# Nanobody substitutions against a Nitrospira carrier domain

The target is the carrier domain-containing protein from Nitrospira sp.

Target sequence: MVNNAIEERVREIILERVPKSRKEGLGSTDQLLSGGLLDSLGILDVVTILEQTFDLTVDDEELVPENFESIESISAFIHKKRGAAESGPSKDV

Starting nanobody, numbered sequentially: QVQLQESGGGLVQAGGSLRLSCAVSGSISRILMMGWYRQAPGKQREFVASIWRNGSAAYRDSVKGRFTISRDNAKNTVYLQMNSLKPEDTAVYYCNALARPGPGSRPLGNYWGQGTQVTVSS

The two are predicted to dock like this:
Amino acid sequence: MVNNAIEERVREIILERVPKSRKEGLGSTDQLLSGGLLDSLGILDVVTILEQTFDLTVDDEELVPENFESIESISAFIHKKRGAAESGPSKDV
Amino acid sequence: QVQLQESGGGLVQAGGSLRLSCAVSGSISRILMMGWYRQAPGKQREFVASIWRNGSAAYRDSVKGRFTISRDNAKNTVYLQMNSLKPEDTAVYYCNALARPGPGSRPLGNYWGQGTQVTVSS
Repeated sequence: MVNNAIEERVREIILERVPKSRKEGLGSTDQLLSGGLLDSLGILDVVTILEQTFDLTVDDEELVPENFESIESISAFIHKKRGAAESGPSKDV
Repeated sequence: QVQLQESGGGLVQAGGSLRLSCAVSGSISRILMMGWYRQAPGKQREFVASIWRNGSAAYRDSVKGRFTISRDNAKNTVYLQMNSLKPEDTAVYYCNALARPGPGSRPLGNYWGQGTQVTVSS
């Protein structure tokens, strides 16, 4: 797992926000949105916590189910965003 | 200030249909998701349906096949077509939106309407 630390943090965030009956057995590919585990309030809360936790900004075009449909999708999205952020000022500026 | 206004509620006999509308007004730069929730007396508010900016929709299992959510982006309006209504669908229906108020890149907000009563009689 290339992004184990990110996925573990994402899993913790998601587990706090899904119904108790759905916490056990929640897999990294389980469908959060189409599976009814999160609703619109849950999505807003998750986005807010992710931005704070990972010090990133989720752009409007990135707020789509494909980026938030599973723990794995969110983790991949965060990994990509942090890779872009880590390529900040270079020695060639 | 973002405002949501529901309409289309009312009294209908079981098996009937209603179409709810929710118009978003005020200073809005973008709407990212809209949805419908409902609350019956003595119960918690529950999810009914949602639609994302890209058109993806999700439904509560008990309304799948009977209810359809749709959106008119030009009017900033979401609709809930409710067919084959049952007495169990009786509730106040609330519109919800995840949206950025405008102008500019303001923080994403979670907005609610006042609710519209739907009553389904036997």

All structures and binding changes here are computational predictions, not experimental observations.

## CDR1 and the target's D60

What does R30H, in the nanobody's CDR1, do to binding?

Result: It is predicted to weaken binding. R30 forms a salt bridge with target D60, whereas the shorter, mostly neutral histidine offers a hydrogen bond. Losing the charge pair may explain the cost. The starting design remains the parent.

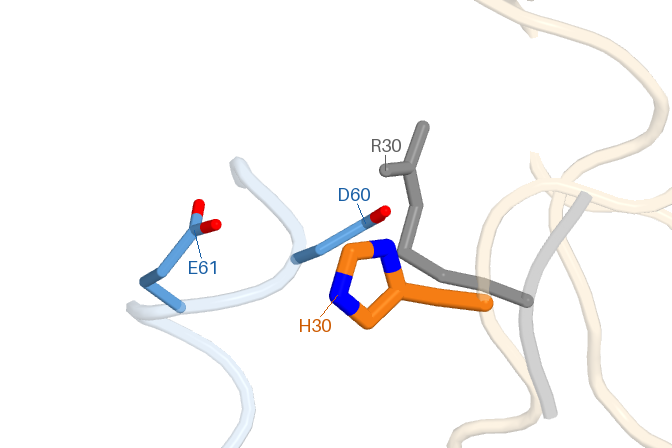
R30H near target D60 and E61, with the old side chain gray, the new one orange and target residues blue. Each close-up shows one of several predicted models, with close polar atoms joined by dashes; the text goes by what most predictions agree on, which may be fewer bonds.

What if R30T is combined with N110V in CDR3?

Result: Predicted binding is about the same, and the parent stays. T30 hydrogen-bonds to target D60, and V110 lies against target L44 as N110 did. The nanobody shifts, and its R53 replaces R30 and R100 as the salt-bridge partner of D60, perhaps compensating.

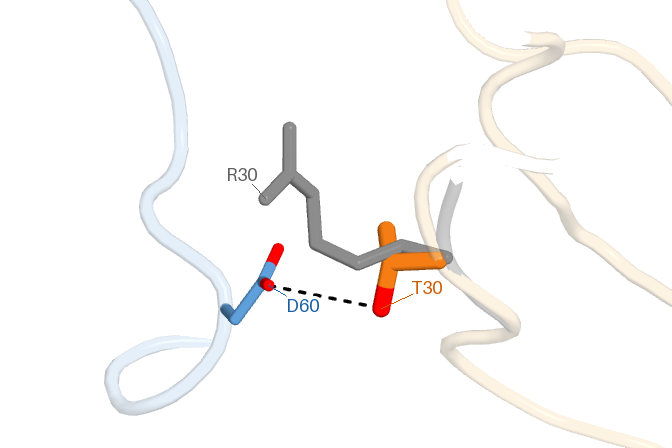
R30T near target D60, with the old binder laid onto the new pose.

How does R30Y fare together with N54V in CDR2?

Result: The modelled interaction gets stronger, and this variant becomes the parent. Y30 rests against target D60 and hydrogen-bonds to its backbone, replacing the salt bridge. V54 keeps asparagine's contact with target P65, now with a nonpolar side chain. Framework residue Y37 also gains a hydrogen bond to target D39. This variant alone cannot divide the credit between the substitutions.

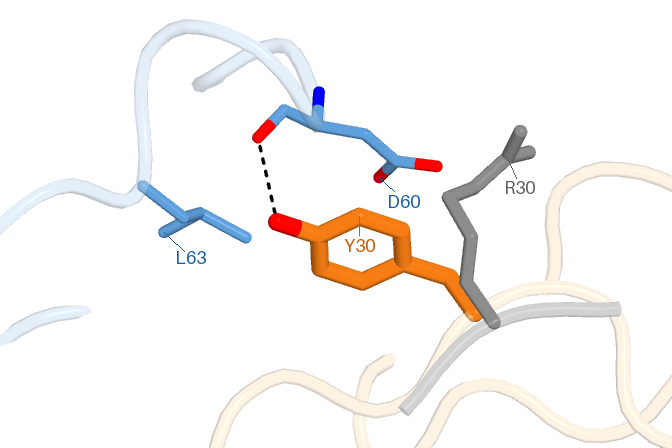
R30Y beside target D60 and L63.

## CDR3 and the helix carrying target L44

What follows from L98E in CDR3?

Result: The substitution is predicted to be harmful. L98 sits against target S40 and L44, while glutamate lies against target L41 and L44, a poor setting for a charge. The pose shifts, and the nanobody loses its hydrogen bonds from Y30 to target D60 and from Y37 to target D39.

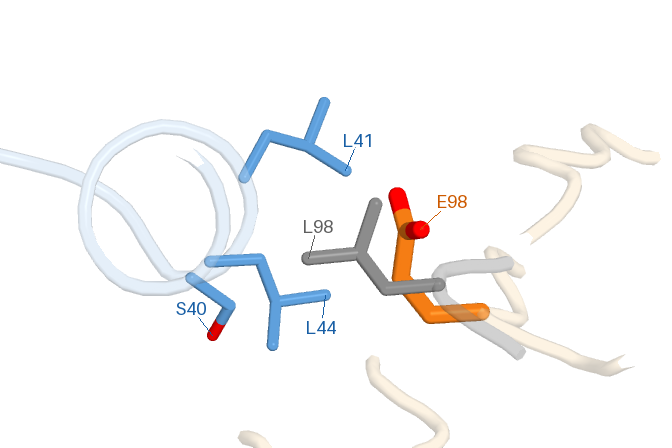
L98E among target S40, L41 and L44.

How does G109E, further along that loop, compare with the parent?

Result: The modelled interaction gets weaker. G109 only grazes target L44, and glutamate finds no lasting partner. The neighbouring L108 loses its contact with that leucine, suggesting that glycine helps the loop settle into place.

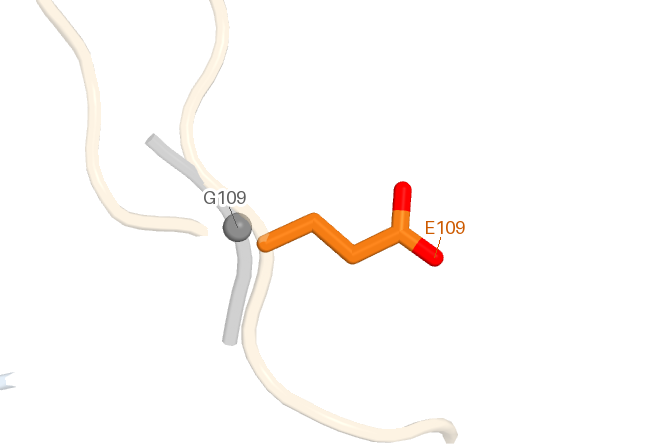
G109E, with no target residue close enough to be drawn.

## The three loops across the binding face

What happens with Y30D in CDR1 plus N96S in CDR3?

Result: The pair is predicted to weaken binding. D30 replaces tyrosine's backbone hydrogen bond with a negative charge close to target D60. Serine, like N96, hardly reaches target S40. Repulsion is the likelier cause, although the substitutions are not separated.

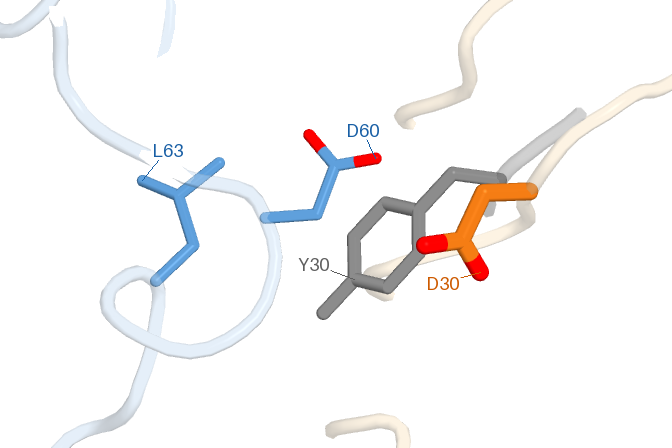
Y30D near target D60 and L63.

What is the effect of R100K in CDR3?

Result: It is predicted to be very harmful, and the model cannot place the variant reliably. R100 forms both a salt bridge with target D60 and a hydrogen bond to the backbone of target V58. Lysine keeps the charge but may be unable to serve both partners as arginine's broad guanidinium group does.

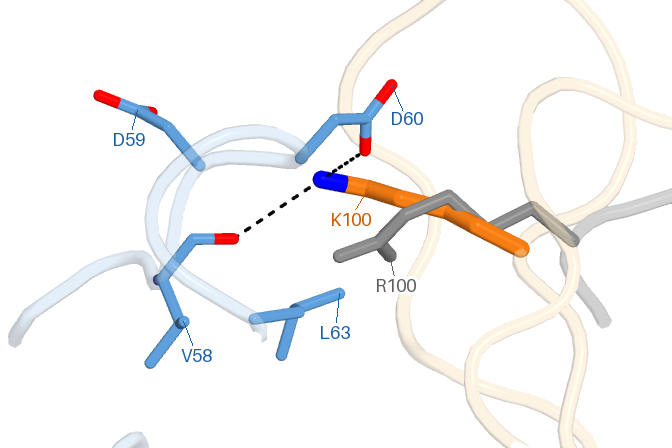
R100K near target V58, D59, D60 and L63.

How do Y30R and V54D perform together?

Result: Predicted binding weakens. R30 regains its salt bridge with target D60, but R100 loses its own and pairs with target E51. D54 touches target V64 instead of P65, bringing a charge to a nonpolar patch. Either substitution could be responsible.

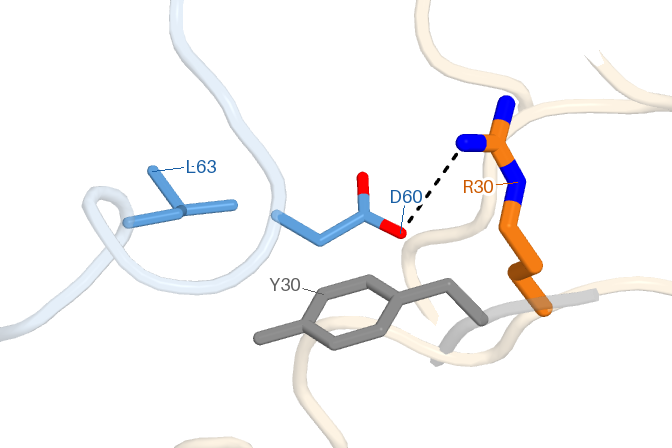
Y30R near target D60 and L63.

What does N110Q do in CDR3?

Result: It is predicted to weaken binding sharply, with no dependable pose. In this parent, N110 lies against target L41. Glutamine has the same amide on a longer arm, so space may be tight, but the contacts do not establish the cause.

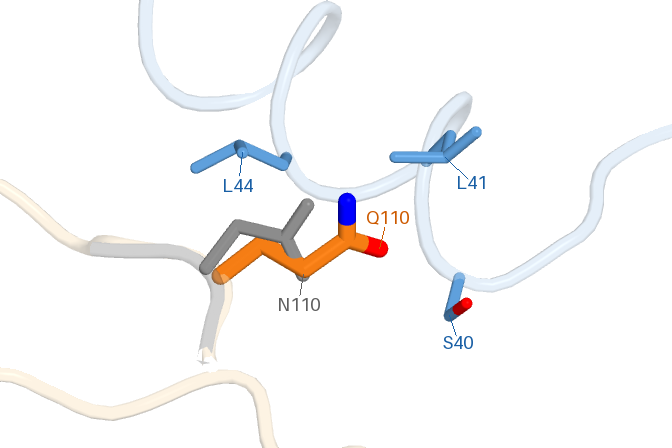
N110Q near target S40, L41 and L44.

And Y30R on its own?

Result: The modelled interaction gets weaker. Arginine still touches target D60, but tyrosine's backbone hydrogen bond is gone and no salt bridge replaces it. With V54 held constant, this isolates a predicted advantage for Y30: a charged partner is not automatically the best match for an aspartate.

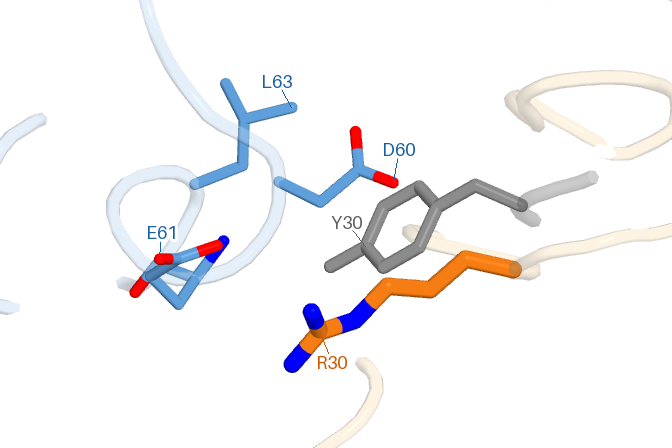
Y30R beside target D60, E61 and L63.

What comes of W52L in CDR2 with N96T in CDR3?

Result: Together they are predicted to be very harmful, and the binding geometry becomes uncertain. W52 spans target L33, I43, L63, V64 and P65, while N96 only brushes target S40. Leucine probably cannot fill that broad hydrophobic patch, though N96T may also contribute.

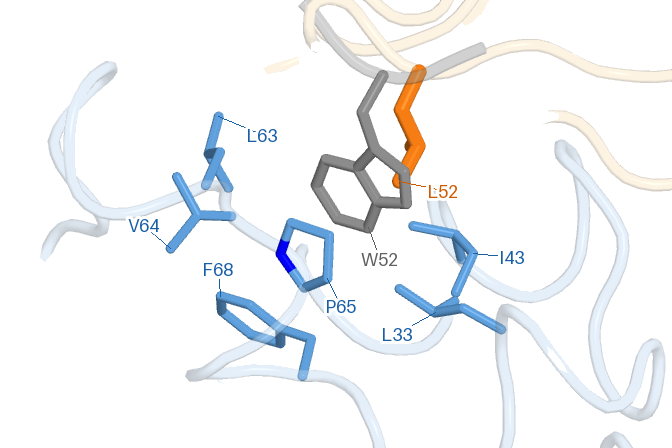
W52L among target L33, I43, L63, V64, P65 and F68.

How does the nanobody respond to M33F in CDR1?

Result: The modelled interaction gets much weaker, and no trustworthy pose emerges. The nanobody's M33 fits against the target's L33 and S40. A rigid ring may not fit where flexible methionine does, even though both are hydrophobic.

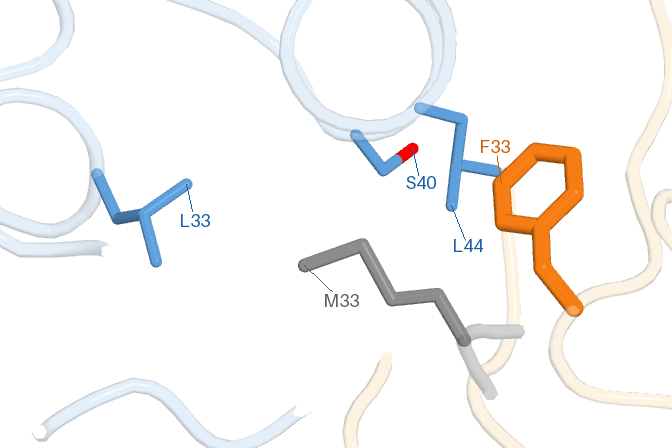
M33F near target L33, S40 and L44.

What about G109D in CDR3?

Result: This substitution is predicted to be harmful. Aspartate, like glycine, makes only glancing contact with target L44. As with G109E, the nanobody's L108 loses target L44 and its M33 loses target L33. The loop may need glycine's flexibility or dislike an acid here; these variants cannot tell which.

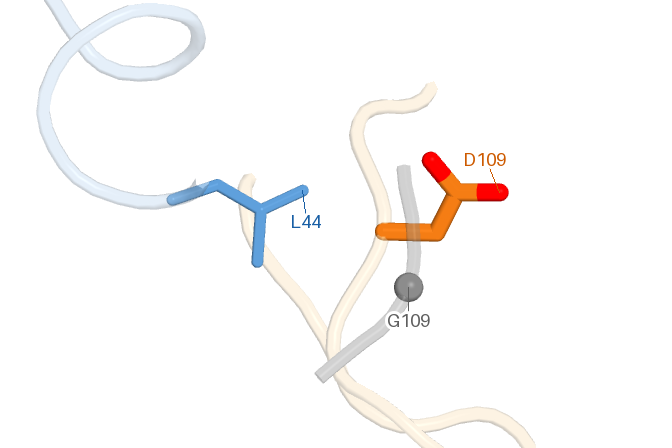
G109D near target L44.

## The CDR2 edge and the CDR3 contacts

What does S56K in CDR2 change?

Result: It is predicted to strengthen binding, and K56 joins Y30 and V54 in the new parent. Serine scarcely reaches target P65. Lysine lays its long chain against that proline and forms a salt bridge with target E69, so both length and charge seem useful. The nanobody's Y37 also gains a hydrogen bond to the backbone of target L41.

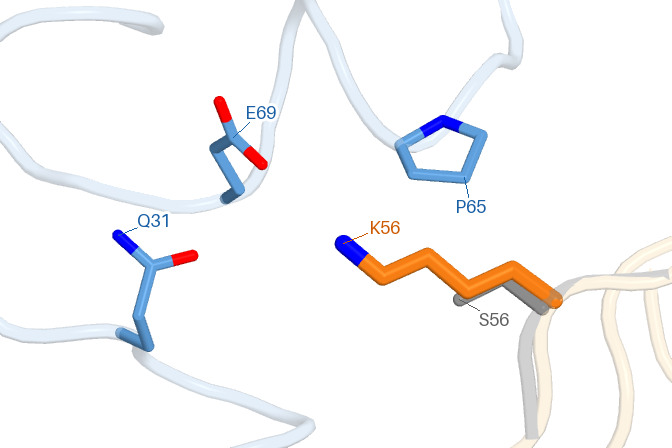
S56K near target Q31, P65 and E69.

How does K56W fare alongside N110Y in CDR3?

Result: Predicted binding weakens greatly. W56 contacts target L33 and P65 but gives up the salt bridge to target E69. Y110 presses on target L41 and L44, which asparagine only skims, and hydrogen-bonds to target S40. Meanwhile the nanobody's A58, L98 and W112 each lose a contact. The bulky rings may displace their neighbours, but neither can be blamed alone.

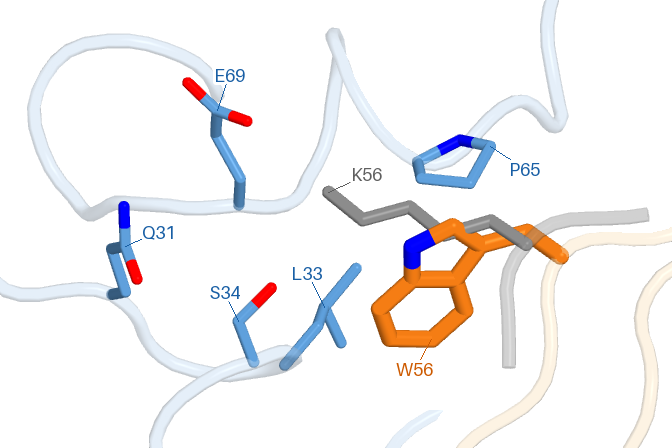
K56W near target L33, P65 and E69.

What does L98E do in the parent carrying K56?

Result: Here it is predicted to be very harmful. Glutamate again ends up against target L41 and L44 in a shifted pose. Y30 loses its hydrogen bond to target D60, and Y37 loses those to target D39 and L41. Both L98E variants suggest that this surface suits a nonpolar side chain.

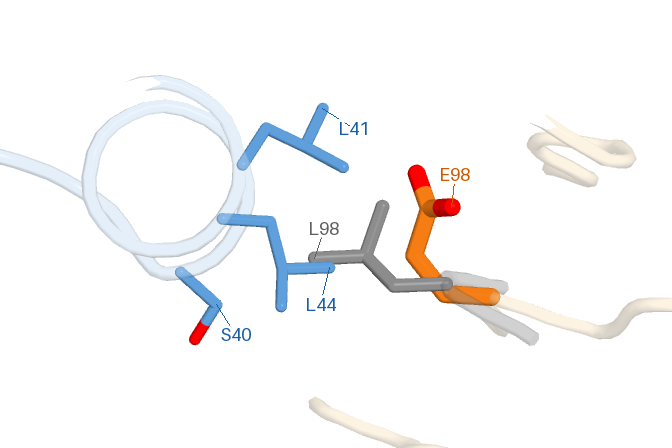
L98E beside target S40, L41 and L44.

## CDR1 and the target's L63

What is the outcome of L32F in CDR1?

Result: The modelled interaction gets much stronger, making this variant the parent. L32 touches target L63, while the larger phenylalanine reaches both target L63 and L44. The ring probably fills hydrophobic space between them. The nanobody's N110 also settles against L44.

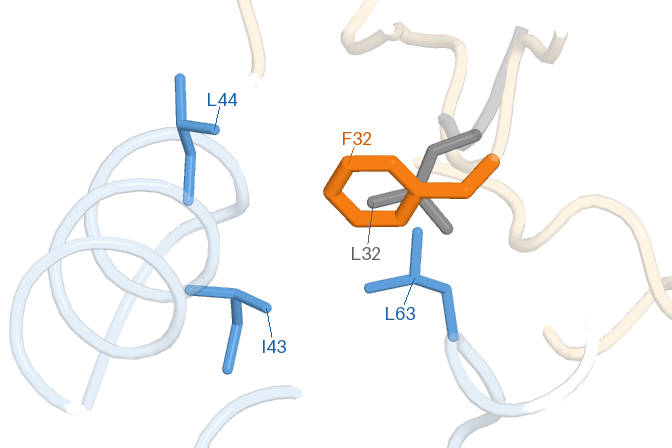
L32F among target I43, L44 and L63.

What happens when F32Y adds a hydroxyl to that ring?

Result: It is predicted to weaken binding greatly, so F32 stays. Y32 hydrogen-bonds to target D60 and keeps touching target L63, but leaves target L44. The nanobody's Y30 and Y37 lose their backbone hydrogen bonds to target D60 and L41, respectively. The hydroxyl seems to draw the ring from its hydrophobic seat, at a cost that new hydrogen bonds do not repay.

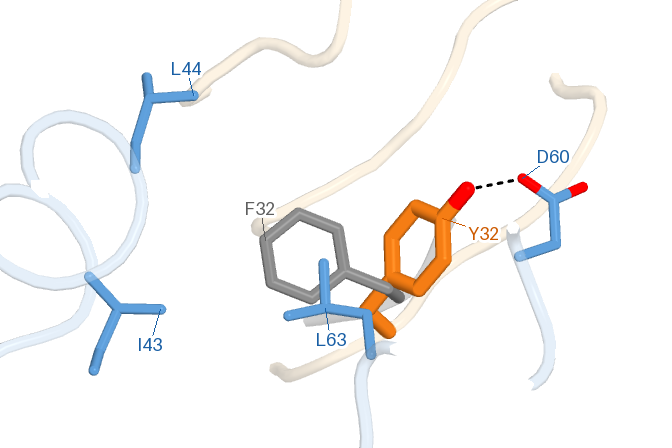
F32Y near target I43, L44, D60 and L63.

## What the target wants

The best design carries R30Y, L32F, N54V and S56K. It is predicted to bind much more strongly than the start, with a confidently modelled interface.

Final sequence: QVQLQESGGGLVQAGGSLRLSCAVSGSISYIFMMGWYRQAPGKQREFVASIWRVGKAAYRDSVKGRFTISRDNAKNTVYLQMNSLKPEDTAVYYCNALARPGPGSRPLGNYWGQGTQVTVSS

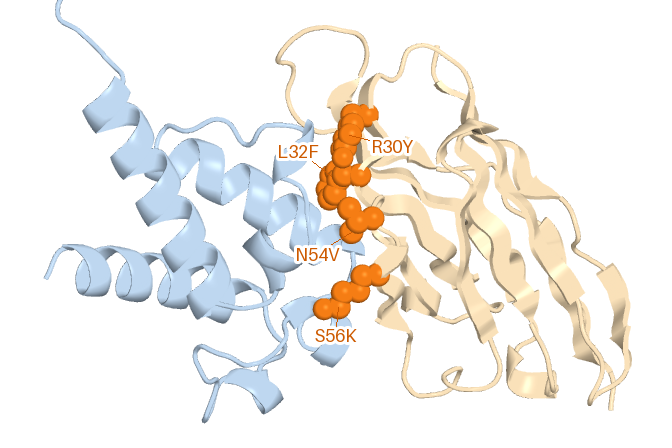
The final complex, with the target pale blue, the binder pale orange and side chains that differ from the start as orange spheres.

The predictions favor a closely fitted hydrophobic centre. On the nanobody, that means F32 across target L44 and L63, W52 over the patch around target I43 and P65, flexible M33 against target L33, and L98 and L108 against target L44. Nonpolar V54 is compatible with target P65, though its own benefit is untested.

Around this centre, they favor precisely placed polar groups. The nanobody's Y30 meets the backbone of target D60, R100 links target D60 and V58, and K56 reaches target E69. Framework Y37, never substituted, hydrogen-bonds to target D39, S40 and L41.

The modelled results argue against acids at nanobody positions 98 and 109, and probably at 30. They also disfavor larger side chains at 110 and phenylalanine at 33. Even conservative substitutions need care: R100K, N110Q and F32Y are each predicted to be very harmful.